The target is an excinuclease ABC C subunit domain protein from Alteromonadales, and the sequence used here may be a single domain of it. The binding site centres on its strands and extends onto neighbouring helices and loops.

Target sequence: MSEPLWFLYMIQCANGHLYTGVTLNIERRFKEHQSGGPKAAKFLRGKGPLLLVYNEAVGTQSEALKREIAIKRWSRAKKLALIG

Starting minibinder, 85 residues: SEVERKSKEYIREFIKNGKKGIDKALEKLLPLLKKRKKKVGEKSALFSLRIVANSAFNMHRRKKGPKIPKKEFERKLKKAKKKLQ

Structure prediction before any mutation:
């Protein structure tokens, strides 16, 4: 059986801060973050409007988690360079 | 969404086929997105198009070899958006 495809994405907050996450479904996850409810990341609550500024397909969950960890350690400048 | 689940095959083909993969992926994806538009609306279908196309482009520009310029990719995406709208 093939593994589901995981995505990595970045959200920019109204104050300019960048949030990195991984998910199977970007549309669902972005709506959850925008709602500000219990499913939204605590980092993002109250920091709207939110803008989806980057996404990429990664692969397995393990690969996506490793990519997320690596990117979260990057400087803001390096993250902006990836966004393009 | 159904489009995101099926996009796995098209993204993998993009990786395998390089520059030609963008055109093929968008061409194959368009019928699925038109079906999605009828089912859940234009906004969600356009969002799906954005996600798949940006994923393919970002994987493409990280590979070795000749790259499609961002302006050319944006033109291709704009054409696909018009066909969906």
């Amino acid at each position: 059986m093939s593994e589901p495809l995981w995505f990595l994405y970045m959200i920019q907050c109204a104050n300019g801060h960048l949030y990195t996450g991984v998910t199977l479904n970007i549309e669902r996850r972005f709506k959850e973050h925008q709602s500000g409810g219990p499913k939204a990341a605590k980092f993002l609550r109250g920091k709207g409007p939110l803008l989806l500024v980057y996404n990429e397909a990664v692969g397995t969950q393990s690969e996506a988690l490793k990519r997320e960890i690596a990117i979260k350690r990057w400087s803001r400048a390096k993250k902006l360079a990836l966004i393009g | 969404s159904e489009v995101e689940r099926k996009s796995k095959e098209y993204i993998r083909e993009f990786i395998k086929n390089g520059k030609k993969g963008i055109d093929k992926a968008l061409e194959k994806l368009l019928p699925l997105l038109k079906k999605r538009k009828k089912k859940v609306g234009e906004k969600s279908a356009l969002f799906s198009l954005r996600i798949v196309a940006n994923s393919a482009f970002n994987m493409h520009r990280r590979k070795k070899g000749p790259k499609i310029p961002k302006k050319e990719f944006e033109r291709k995406l704009k054409k696909a958006k018009k066909k969906l709208q």

All structures and binding outcomes here come from computer modelling, and none has been measured.

In the starting design, helix 3 supplies most of the interface. Binder F47 and I51 lie against target I26, binder S55 and N58 hydrogen-bond to target N55, and binder R62 forms a salt bridge with target E56. Helix 1 reaches target L5 and F7, while helix 2 reaches target E27. Each round makes one replacement in the parent sequence, meaning the best design so far, and compares the variant with it.

## Round 1: N58K

What happens when the asparagine at binder position 58, in helix 3, becomes lysine?

Prediction: N58K is expected to be a far weaker binder, and the parent sequence stays. N58 rests against target Y54 and hydrogen-bonds to the backbone of target N55. The variant cannot be placed reliably on the target, so its contacts are unknown. A short amide probably suits this exposed strand backbone better than a long, charged side chain does.

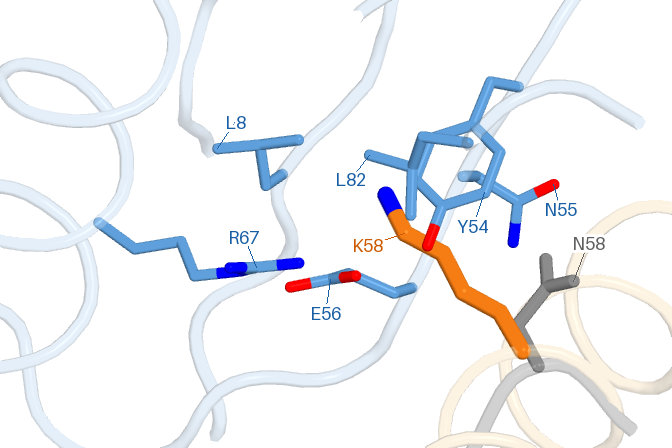
N58K is laid onto the parent's pose, with the old side chain gray, the new one orange, and target residues including Y54, N55 and E56 blue. Here and below, any dashes link polar atoms that lie close in one sampled model; the text goes by what most predictions agree on, which may be fewer bonds.

## Round 2: K8N

How does the design fare with asparagine in place of lysine at position 8 of helix 1?

Prediction: K8N is far superior by the score and becomes the parent sequence. Both side chains touch target L5, but contacts shift elsewhere. Binder R12 gains a hydrogen bond to the backbone of target E3, binder I51 gains contact with target E27, and binder I11 loses target A57. A compact, neutral, polar residue may let helix 1 settle more favorably against the target's N-terminal loop.

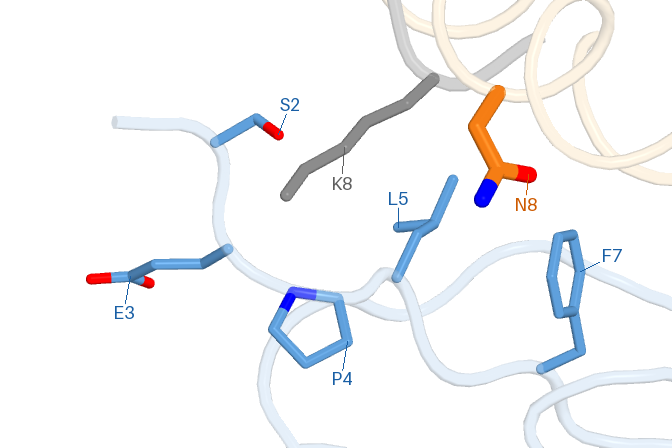
K8N is shown with target E3, P4, L5 and F7.

## Round 3: M59L

Does it matter whether helix 3 carries methionine or leucine at position 59?

Prediction: M59L leaves predicted binding about the same, so methionine is retained. Either residue sits against target A57. This small nonpolar contact seems equally well served by a flexible or a branched hydrophobic side chain.

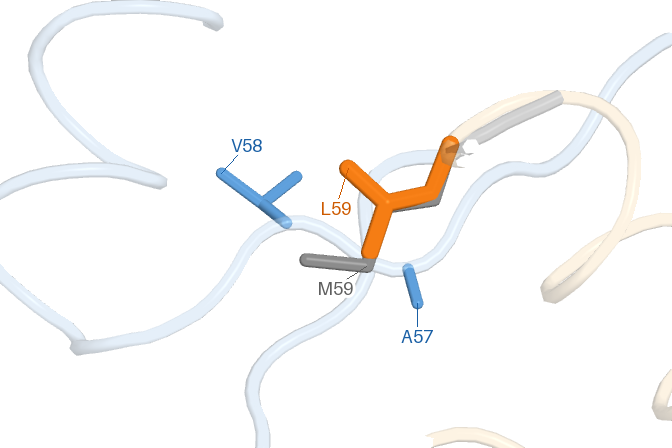
M59L appears beside target A57 and V58.

## Round 4: N8L

What follows if the new asparagine in helix 1 is replaced by leucine, similar in size but nonpolar?

Prediction: With N8L, predicted binding is much weaker, and N8 stays. Leucine still meets target L5, but binder I11 loses target L5 and F7, and binder R12 loses its bond to target E3. Helix 3 picks up contacts with target F7, I26 and E27, apparently without compensating. Leucine may shift the binder at the expense of helix 1.

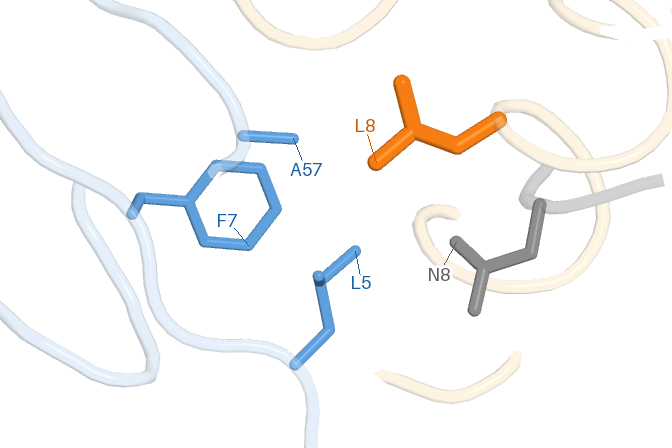
N8L is shown with target L5, F7 and A57, the parent binder laid onto the new pose.

## Round 5: R12Y

One turn further along helix 1, what is the effect of exchanging arginine for tyrosine?

Prediction: R12Y is a poorer predicted binder and is set aside. Arginine donates a hydrogen bond to the backbone of target E3, whereas tyrosine leans on target L5. The ring's nonpolar contact appears to be worth less than the polar link to this loop.

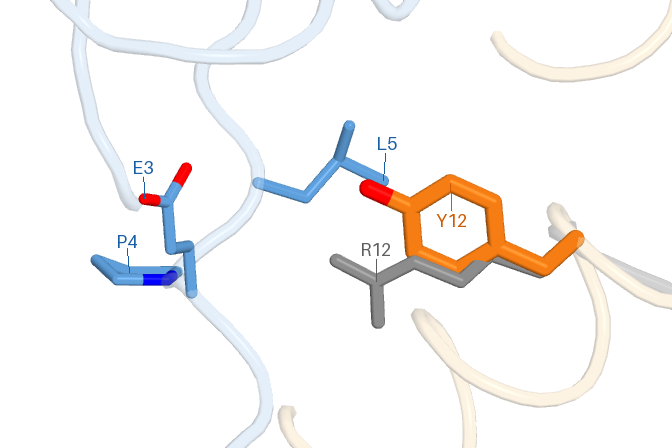
R12Y is drawn with target E3, P4 and L5.

## Round 6: S44L

How does the design respond when the small serine at position 44 of helix 3 becomes leucine?

Prediction: S44L is roughly level by the score, and the parent sequence is unchanged. S44 hydrogen-bonds to target E27 in the starting design but only grazes it in the current parent, as does leucine. With so little contact, size and polarity seem to matter little here.

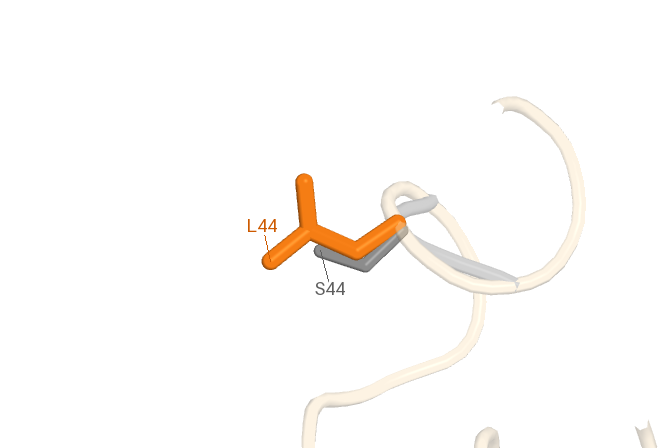
S44L is shown with no target residue near enough to draw.

## Round 7: I51S

What does serine do in place of isoleucine at position 51, in the middle of helix 3?

Prediction: I51S is far inferior by the score, so isoleucine remains. I51 nestles among target I26, E27 and L52, and its backbone hydrogen-bonds to target N55. Serine keeps only that bond, and binder R50 also loses its bond to the backbone of target L52. Serine is probably too small and polar to fill this largely hydrophobic patch.

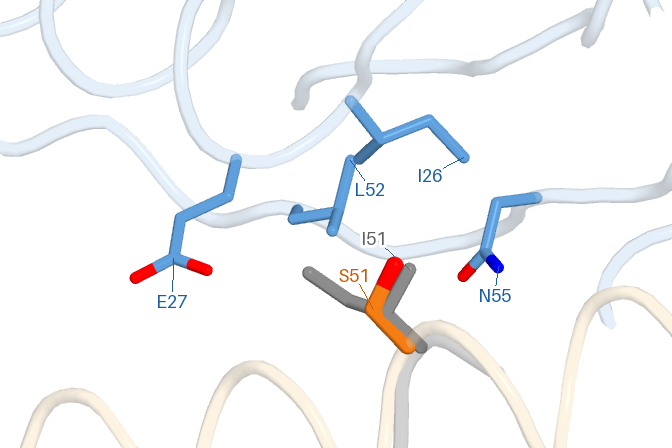
I51S is seen with target I26, E27, L52 and N55.

## Round 8: N8V

Back in helix 1, how does valine compare with asparagine at position 8?

Prediction: N8V is a much poorer predicted binder and is not kept. Valine touches target L5 just as asparagine does, so the contacts do not explain the gap. Since lysine, leucine and valine all trail asparagine, the position may favor a side chain that is both short and polar.

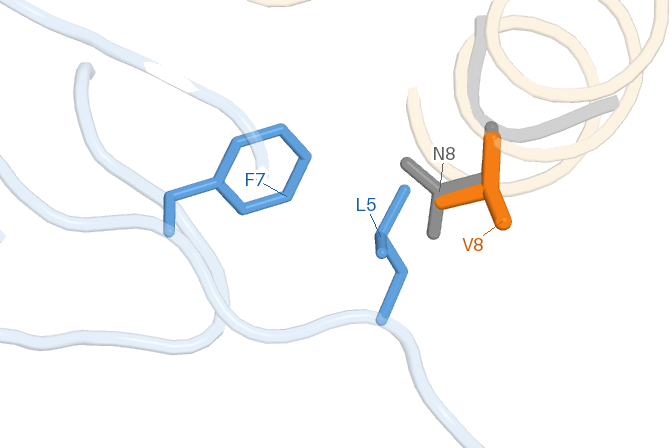
N8V appears with target L5 and F7.

## Round 9: R12N

Asparagine, like arginine, can donate hydrogen bonds. What happens when it takes position 12 in helix 1?

Prediction: Predicted binding is far weaker with R12N, and arginine stays. The bond to the backbone of target E3 disappears, and asparagine finds no lasting contact in its place. It is likely too short to span the distance to the loop.

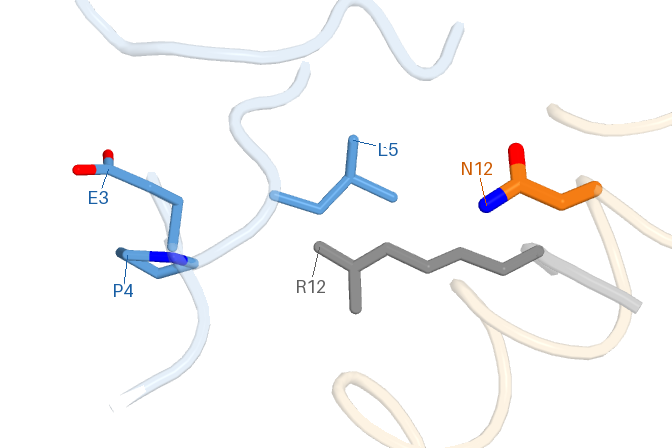
R12N is shown with target E3, P4 and L5.

## Round 10: I51Y

What comes of putting a larger, aromatic tyrosine at position 51 of helix 3?

Prediction: I51Y is expected to be a much weaker binder, leaving the parent sequence in place. Tyrosine preserves the contacts with target I26 and E27 and the bond from its own backbone to target N55, but loses target L52. Serine loses that contact too, which suggests that the patch needs a shape able to meet target I26 and L52 together.

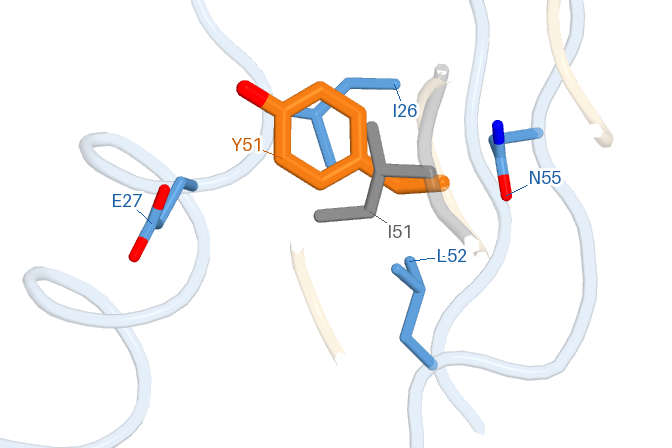
I51Y is drawn among target I26, E27, L52 and N55.

## Round 11: S55F

How does the design fare when serine 55 in helix 3 becomes phenylalanine?

Prediction: By the score, S55F is far inferior, and it is discarded. Binder S55 fits against target F7 and E56, hydrogen-bonds to target N55, and shares a backbone-to-backbone hydrogen bond with target A57. Modelling gives no trustworthy arrangement for the variant. Where the two backbones come this close, there is probably no room for a bulky ring.

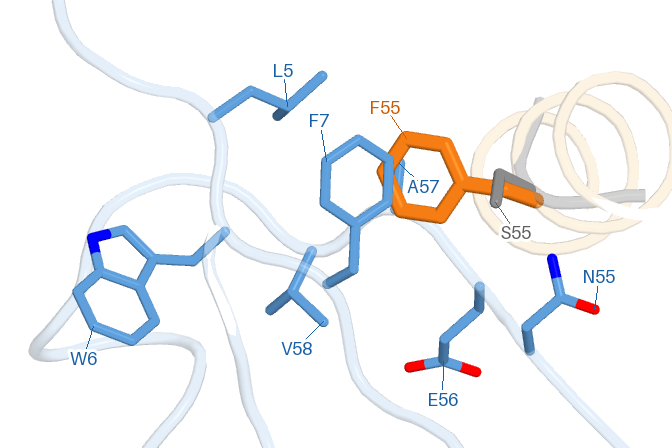
S55F is laid onto the parent's pose, with target residues including F7, N55, E56 and A57.

## Round 12: R12I

What is the result of placing a branched, nonpolar isoleucine at position 12 of helix 1?

Prediction: R12I gives weaker predicted binding, so R12 is kept. Isoleucine contacts target M1 instead of bonding to target E3, and binder N8 gains contact with target F7. As with tyrosine, nonpolar contact seems to repay part of the lost hydrogen bond, which may be why both cost less than asparagine.

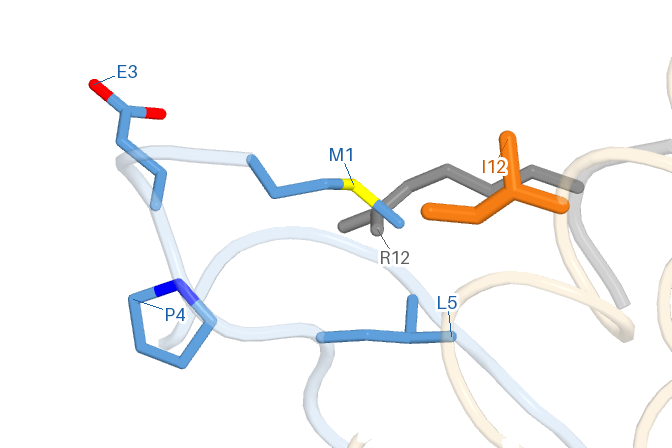
R12I appears with target M1, E3, P4 and L5.

## Round 13: N54I

Does anything change when isoleucine replaces asparagine at position 54 of helix 3?

Prediction: N54I is a comparable predicted binder and is not carried forward. Asparagine only brushes target N55, while isoleucine makes fuller contact with it. Meanwhile, binder R50 loses its hydrogen bond to the backbone of target L52. The gain and loss may cancel, or both may be minor.

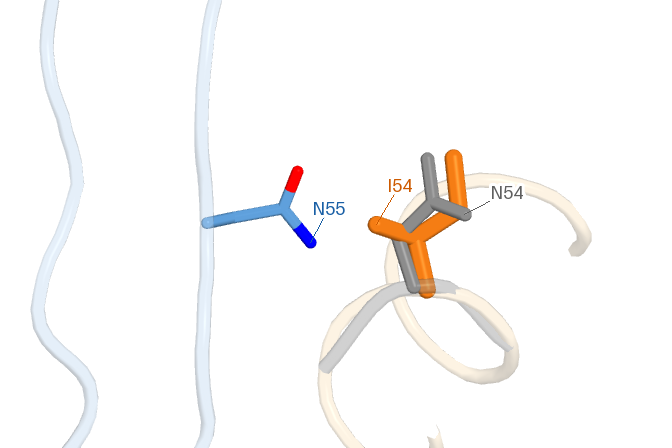
N54I is shown next to target N55.

## Round 14: S48A

What happens when alanine replaces serine 48 in helix 3, removing its hydroxyl group?

Prediction: Predicted binding is essentially unchanged by S48A, and serine stays. The hydroxyl hydrogen-bonds to target E27, which alanine scarcely reaches. That bond seems to add little, perhaps because water can satisfy the glutamate about as well.

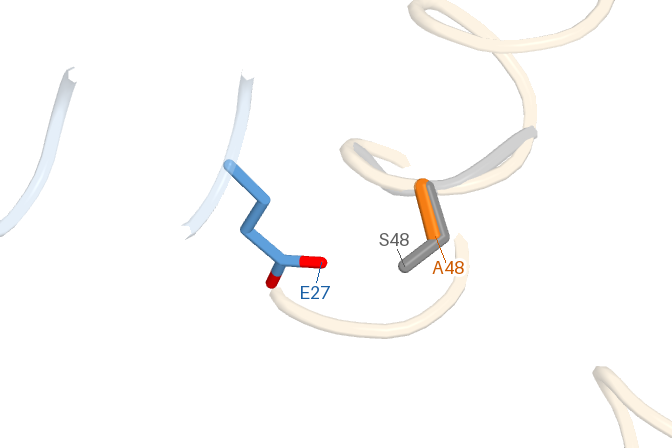
S48A is drawn with target E27.

## Round 15: S55G

How does glycine, which has no side chain, perform at position 55 of helix 3?

Prediction: S55G is inferior by the score and is not adopted. The backbone bond with target A57 survives, but the hydrogen bond to target N55 and the contacts with target F7 and E56 are gone. Glycine may also loosen the helix. Taken with S55F, this suggests that serine is small enough to fit while still making useful contacts.

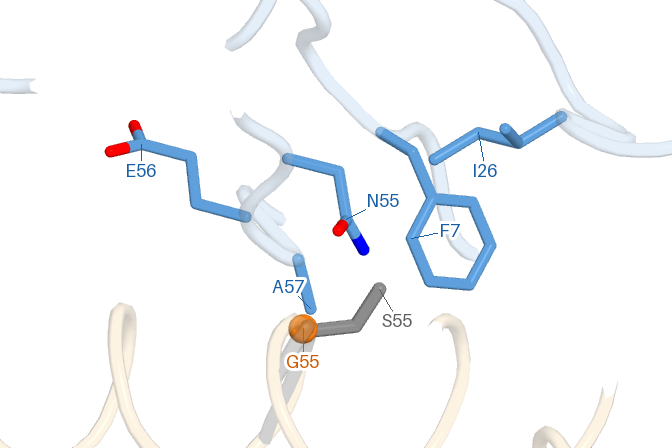
S55G is seen with target F7, I26, N55, E56 and A57.

## Round 16: A25F

What is the effect of enlarging alanine 25, in binder helix 2, to phenylalanine?

Prediction: A25F is expected to be a stronger binder and becomes the parent sequence. Neither residue makes sustained contact with the target, so the interface contacts offer no explanation. The ring might improve packing within the binder and steady its helices, but that is conjecture.

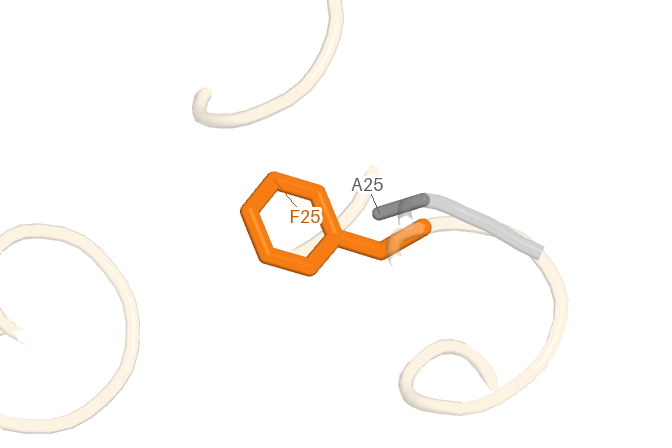
A25F is shown with no target residue close enough to appear.

## The resulting design

The best design overall carries K8N and A25F, and its predicted binding is far stronger than that of the starting design. Its interface is modelled with confidence.

Final sequence: SEVERKSNEYIREFIKNGKKGIDKFLEKLLPLLKKRKKKVGEKSALFSLRIVANSAFNMHRRKKGPKIPKKEFERKLKKAKKKLQ

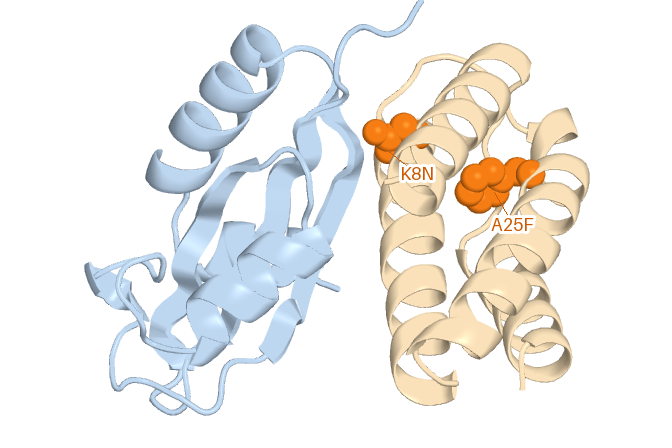
The whole final complex shows the target in pale blue and the binder in pale orange, with the K8N and A25F side chains as orange spheres.

## What this target wants from a binder

The predictions favor a helix lying close along the target strand from L52 to A57. On that helix, they prefer a branched hydrophobic isoleucine at binder position 51, a small hydrogen-bonding serine at 55, and an asparagine at 58 that can bond to the strand's backbone. Binder F47 covers target F30 and L52, and binder R36 and R62 form salt bridges with target E27 and E56 respectively, although no round tests these residues.

At the target's N-terminal loop, the predictions favor a short, polar asparagine at binder position 8 and a long hydrogen-bond donor, arginine, at 12. Away from the interface, they prefer phenylalanine to alanine at 25. Binder positions 44, 48, 54 and 59 each tolerate the one alternative tried.

The choices to avoid, by these predictions, are lysine, leucine or valine at binder position 8; tyrosine, isoleucine or especially asparagine at 12; serine or tyrosine at 51; glycine or especially phenylalanine at 55; and lysine at 58.